# Shaping a minibinder against YtxJ

We start with an 88-residue helical minibinder set against YtxJ, a bacterial redox-active protein of the bacillithiol system.

The target: MGLFSRNKSKPEAKPIKVWNELSSIEQLNELVVAAQDKPVVIFKHSTRCGISSMAWNSFRNNWTSEDTLADVYVLDLLNHRDVSNEITEVTGVYHQSPQAIVLKGAEVIYEATHSGIDARQIESILRKR

The starting design: QSEIEEEIEEIIREIKEAYKRGRSPRSTFRVLILMAQVLAKITGDRKAAAKAFEKLQKKFRKMDSKEQKKFLKKMMKELKKLKKKKSQ

Every structure and binding effect here is predicted by computer, not measured.

The binder meets the target mainly through its second and third helices. From helix 2, Ile33 and Leu34 lie against target Ala106, Gln37 hydrogen-bonds to the target's backbone, and Arg30 pairs with target Glu107. From helix 3, Arg46, Ala49, Ala50 and Phe53 follow the target helix carrying Asn29, Val32 and Val33, while Arg61 reaches target Glu86.

Each design edits the running best, initially this starting binder, and is compared with it.

## 1. F29Y, I33Q and L34F

This design is far less likely to bind, by the model, and has no reliable pose. Binder Ile33 sits on target Val32 and Ala106, where polar glutamine may fit poorly. Extra bulk at 34, or a hydroxyl on the lightly engaged ring at 29, could also contribute.

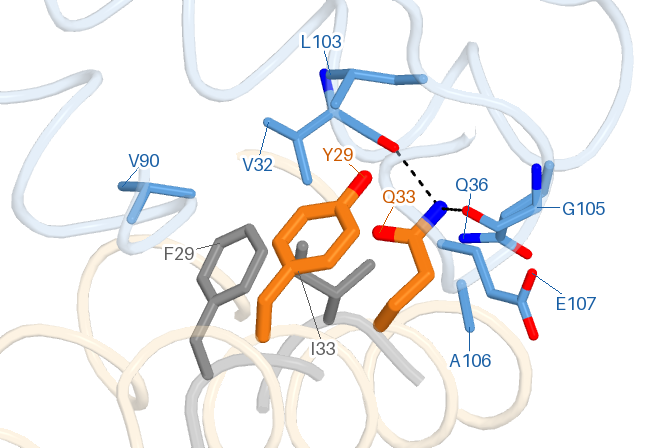
I33Q and F29Y near target Val32, Val90 and Ala106, with old side chains gray, new ones orange and target residues blue. In every panel, a dashed line is a polar contact in that particular model; some don't hold up in repeat predictions, and the text doesn't count them.

## 2. Q37L and F53V

The model rates binding far less likely and cannot place the binder with confidence. Leucine cannot make Gln37's hydrogen bonds to the backbone of target Val32 and Gly105. Valine probably falls short of target Asn29, Val32 and Val90, which Phe53 covers.

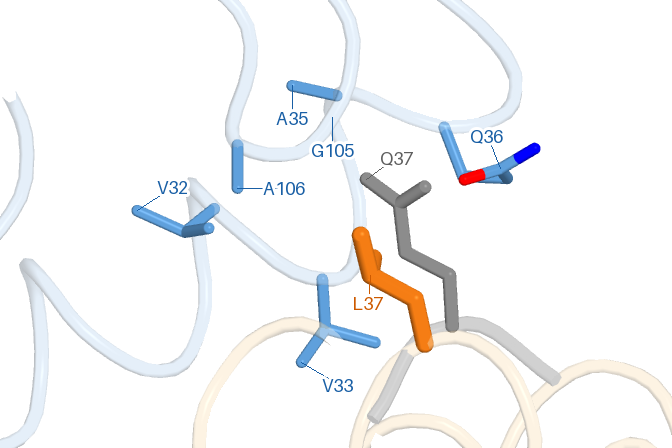
Q37L beside target Val32, Gln36 and Gly105.

## 3. F29M and R30K

This pair is more likely to bind, by the model, and becomes the running best. Phe29 only grazes the target, whereas flexible methionine settles against target Val90. Lysine keeps the salt bridge to target Glu107 and adds packing there and on target Ala106. Binder Gln57 also gains a hydrogen bond to target Asn29. Closer fit may explain the gain, though we cannot credit either edit alone.

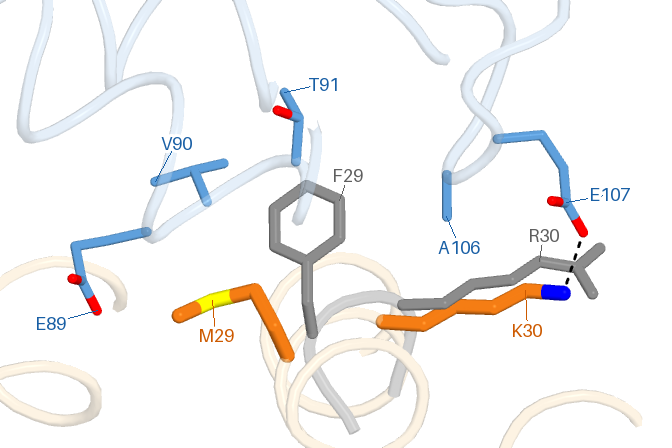
R30K and F29M with target Val90, Ala106 and Glu107.

## 4. R26Y, E54D and R61K

The predicted chance of binding hardly moves, so the running best stays. Tyr26 rests on target Thr91 and Asp54 hydrogen-bonds to target Asn29, both firmer contacts than before. Lys61 trades target Glu86 for Glu89. Binder Glu7 loses its hydrogen bond to target Gln36, so gains and losses may cancel.

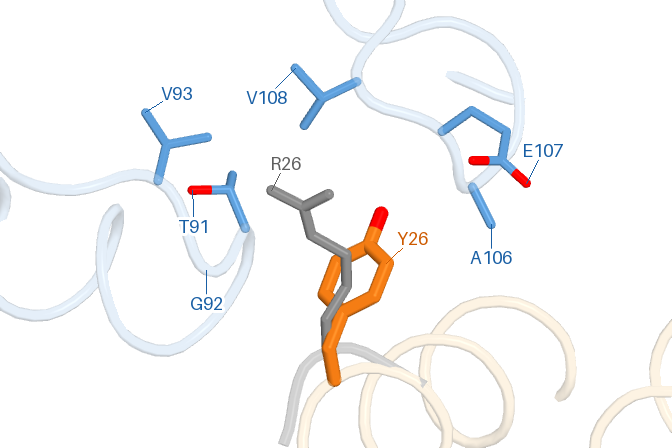
R26Y near target Thr91 and Gly92.

## 5. I33E and L34K

By the model, this design is much less likely to bind, and no dependable pose emerges. Both edits put charges where hydrocarbon meets the target's nonpolar patch of Val32 and Ala106. Taking charged groups out of water without a partner is costly, which is a plausible cause.

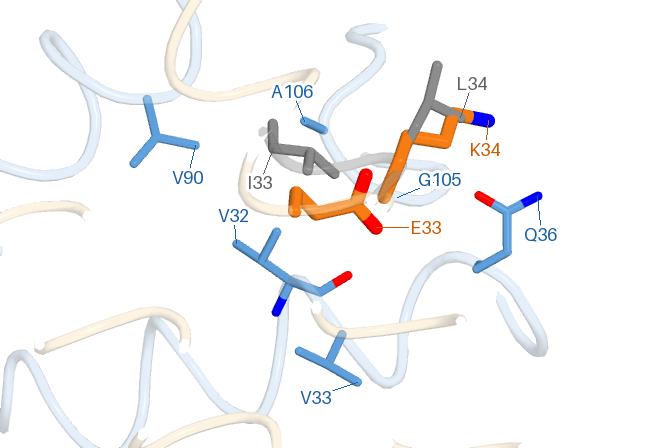
I33E and L34K facing target Val32 and Ala106.

## 6. I33H and R46K

Binding becomes far less likely in the model, with the binder's placement uncertain. Lysine keeps the charge that Arg46 offers target Asp37. Histidine is the stronger suspect, since it replaces a branched hydrocarbon with a flat, polar ring against target Val32.

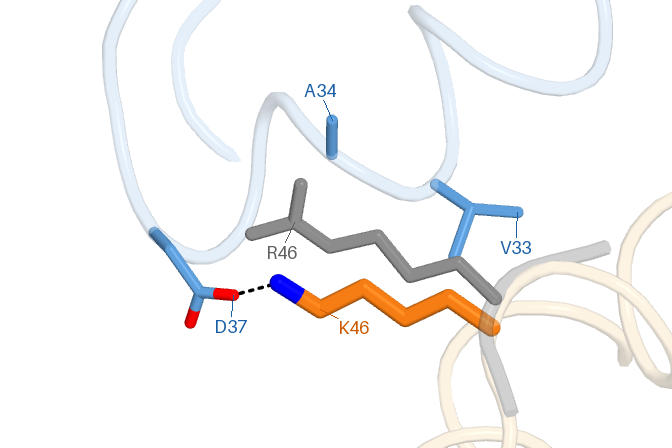
R46K near target Val33, Ala34 and Asp37.

## 7. K30R and R46L

The model finds this design about as likely to bind, and we keep the running best. Arg30 holds the salt bridge to target Glu107 but loses lysine's packing. Leu46 gives up the bridge to target Asp37 while still covering target Val33 and Ala34, suggesting that charge is dispensable here.

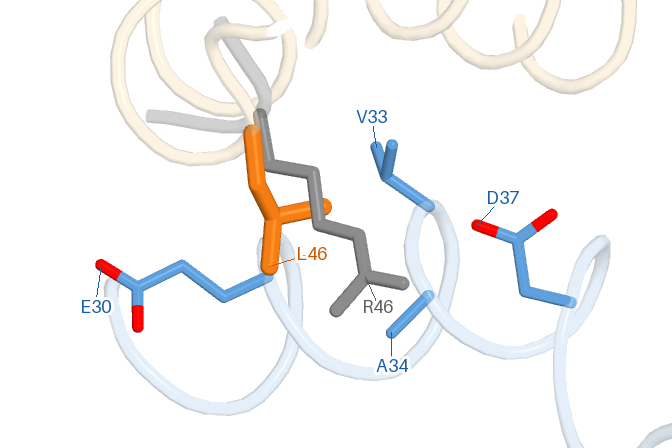
R46L beside target Val33, Ala34 and Asp37.

## 8. E7A and A50L

Here the modelled likelihood of binding drops sharply, leaving no trustworthy pose. Binder Ala50 lies against target Asn29 and Glu30, where leucine may push the helices apart. The other edit removes Glu7's hydrogen bond to target Gln36, but design 4 loses that without evident harm.

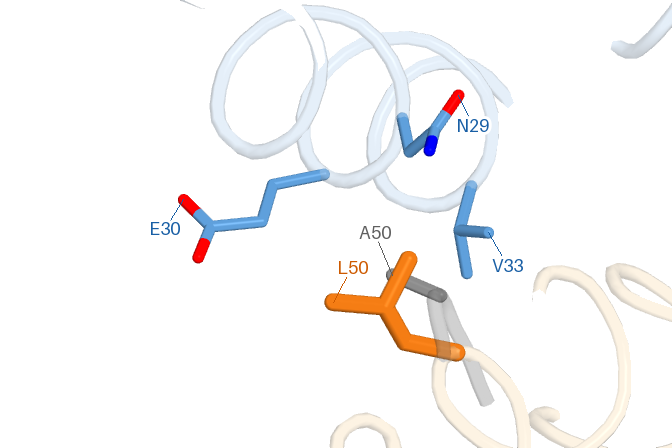
A50L against target Asn29, Glu30 and Val33.

## 9. K30Q and A49K

This design is far less likely to bind, by the model, which finds no convincing arrangement. Neutral glutamine cannot form Lys30's salt bridge to target Glu107. Meanwhile a long, charged lysine replaces an alanine that just brushes target Val33, perhaps crowding it.

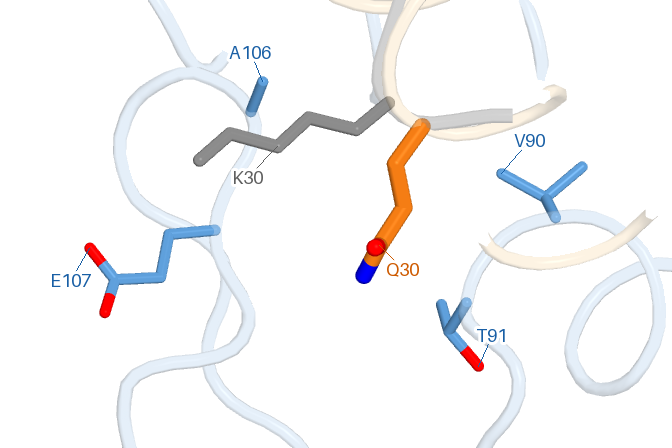
K30Q near target Ala106 and Glu107.

## 10. K30I and F53H

The model judges this pair less likely to bind. Ile30 touches target Glu107 but cannot pair with its charge. His53 hydrogen-bonds to target Asn29 and reaches target Val90, yet leaves target Val32, and binder Gln57 loses its bond to that asparagine. The new contacts apparently do not repay the losses.

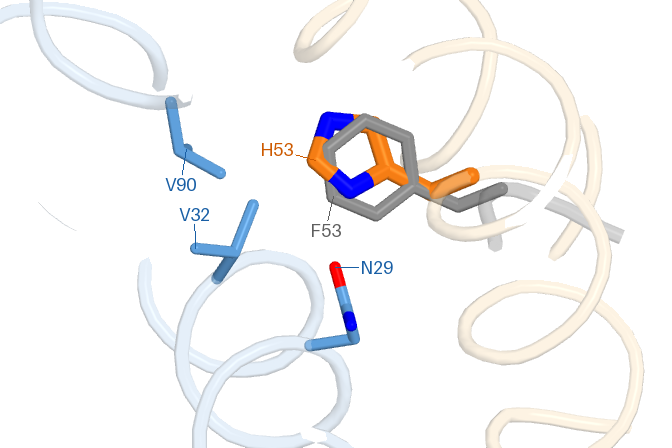
F53H among target Asn29, Val32 and Val90.

## 11. K30I and I33V

Binding is much less likely, by the model. Ile30 now has no lasting target contact, and binder Glu7 and Gln57 lose their hydrogen bonds. Val33 still meets target Val32 and Ala106. Since the fall exceeds that of design 10, which shares K30I, the shorter valine may fill this spot less well.

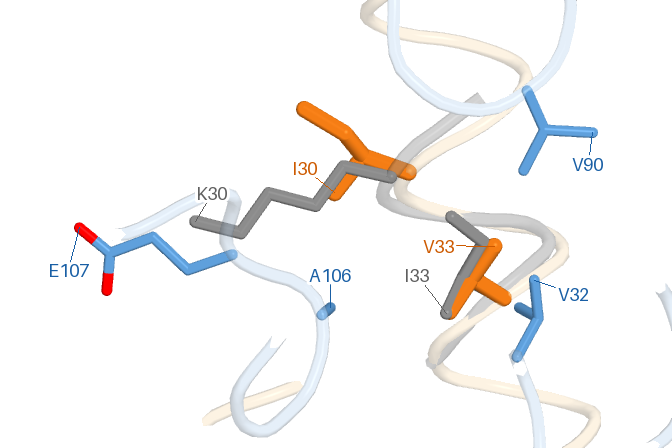
I33V and K30I with target Val32, Ala106 and Glu107.

## 12. I33W, Q37T and A49V

The model makes this design far less likely to bind and settles on no clear pose. Tryptophan may be too large for Ile33's place on target Val32 and Ala106. Threonine probably cannot reach the backbone that Gln37 bonds to, and Val49 adds bulk beside target Val33.

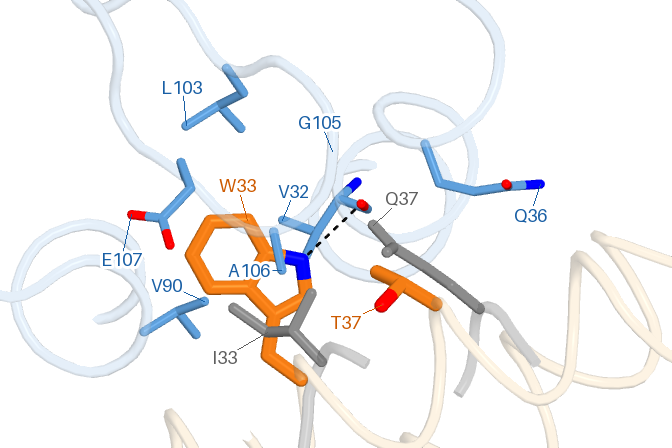
I33W and Q37T near target Val32, Gly105 and Ala106.

## 13. K30F, F53W and R61D

Predicted binding is far less likely, and the pose is unresolved. Phe30 removes the partner of target Glu107, while Asp61 turns a salt bridge with target Glu86 into potential repulsion. Trp53 also enlarges the ring lying on target Asn29 and Val32. Any of these could contribute.

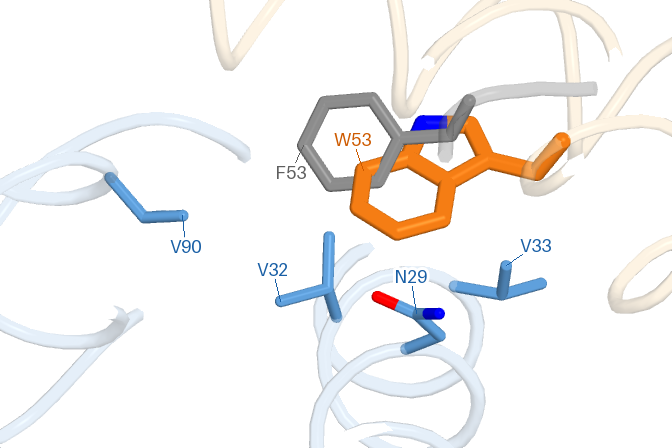
F53W beside target Asn29, Val32 and Val90.

## 14. E7R, K30A and A49L

By the model, these edits leave the binder much less likely to bind, without a credible pose. Ala30 lacks both the reach and the charge for target Glu107. Leu49 may crowd target Val33, and Arg7 reverses the charge facing target Gln36.

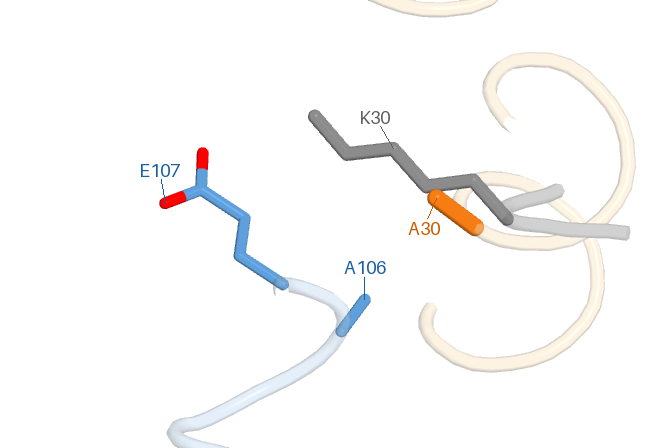
K30A opposite target Ala106 and Glu107.

## 15. I33L, Q37N and F53Y

Conservative as these edits are, the design is far less likely to bind, by the model. Leu33 and Tyr53 keep their predecessors' packing and extend it to target Val33. Asn37, one carbon shorter than glutamine, loses the bonds to the backbone of target Val32 and Gly105. That loss is a plausible cause, though binder Glu7 and Gln57 also lose hydrogen bonds.

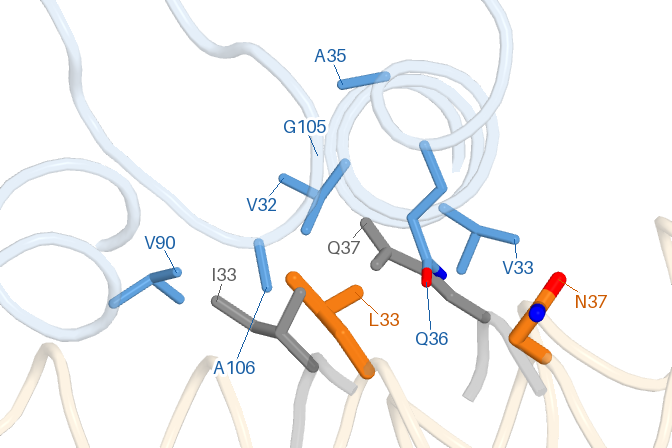
Q37N and I33L near target Val32, Gln36 and Gly105.

## 16. R46L, Q57K and K86Y

The model rates this design more likely to bind, and it becomes the running best. Leu46 gives up arginine's salt bridge but packs on target Glu30 as well as Val33 and Ala34. Lys57 keeps the hydrogen bond to target Asn29 and adds a salt bridge to target Glu86. Binder Glu54 also bonds to that asparagine, though it comes close to the like charge of target Glu86.

Position 86 on the binder's fourth helix makes no stable target contact before or after. Since R46L brings no net gain in design 7, Lys57 is an appealing explanation, but no design isolates it.

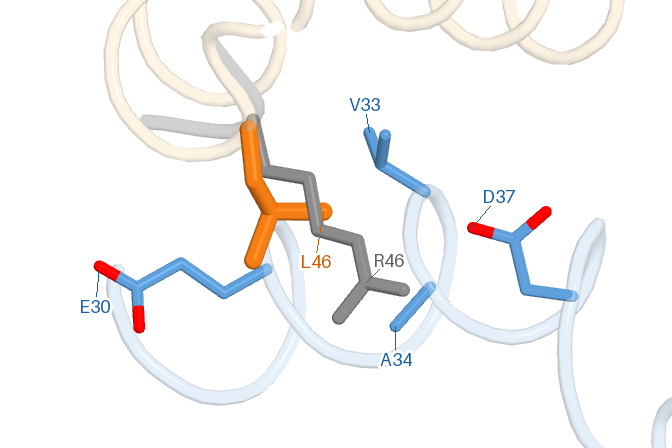
R46L with target Glu30, Val33 and Ala34.

## 17. P25Y, R26Q and A49G

This design is about equally likely to bind, by the model, so its edits are not kept. From little or no contact, Tyr25 gains a hydrogen bond to target Glu89 and Gln26 one to the backbone of target Gly92. Gly49, like alanine, only skims target Val33. Binder Met29 loses its packing on target Glu89, perhaps offsetting the additions.

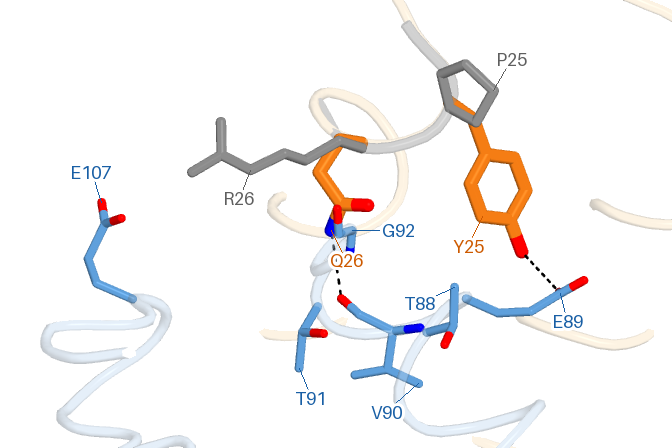
R26Q and P25Y near target Glu89, Thr91 and Gly92.

## 18. R26T, K47Y and F53L

These edits make binding less likely in the model. Leu53 keeps target Asn29 but loses target Val32, and Tyr47 trades a salt bridge with target Glu30 for packing. Binder Glu54's hydrogen bond also goes. Thr26 stays as peripheral as arginine, so the helix 3 changes seem the likelier cause.

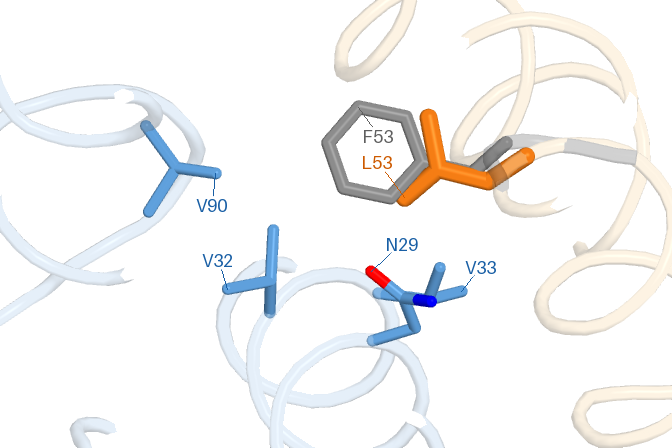
F53L near target Asn29 and Val32.

## What this target wants

The best design overall is design 16, carrying F29M, R30K, R46L, Q57K and K86Y. By the model, it is far more likely to bind than the start, with a confidently predicted interface.

Its sequence: QSEIEEEIEEIIREIKEAYKRGRSPRSTMKVLILMAQVLAKITGDLKAAAKAFEKLKKKFRKMDSKEQKKFLKKMMKELKKLKKKYSQ

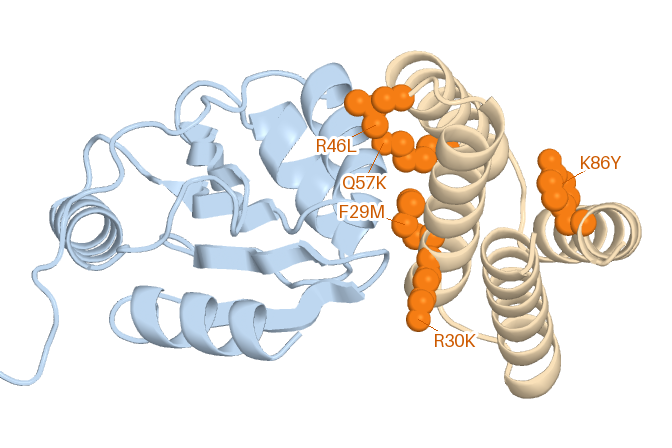
The final complex, with the target pale blue, the binder pale orange and side chains that differ from the start as orange spheres.

Because the edits come in groups, the lessons for single positions are inferences. At the center, the predictions favor binder Ile33 and Leu34 on the target's Val32 and Ala106 patch, Gln37 reaching the target's backbone, and Phe53 covering target Asn29 and Val32. Every design that replaces one of these fares worse, even when the replacements are similar.

Around that center, they favor positive side chains facing target glutamates: lysine or arginine at 30 for Glu107, lysine at 47 for Glu30, and Lys57 and Arg61 toward Glu86 and Glu89. Flexible methionine suits position 29 beside target Val90, and leucine serves at 46 over target Val33 and Ala34.

The predictions argue against enlarging binder positions 49 and 50, putting charge on the nonpolar patch, shortening Gln37 or neutralizing position 30. Extra contacts at the rim, from positions 25 and 26, bring no clear predicted benefit.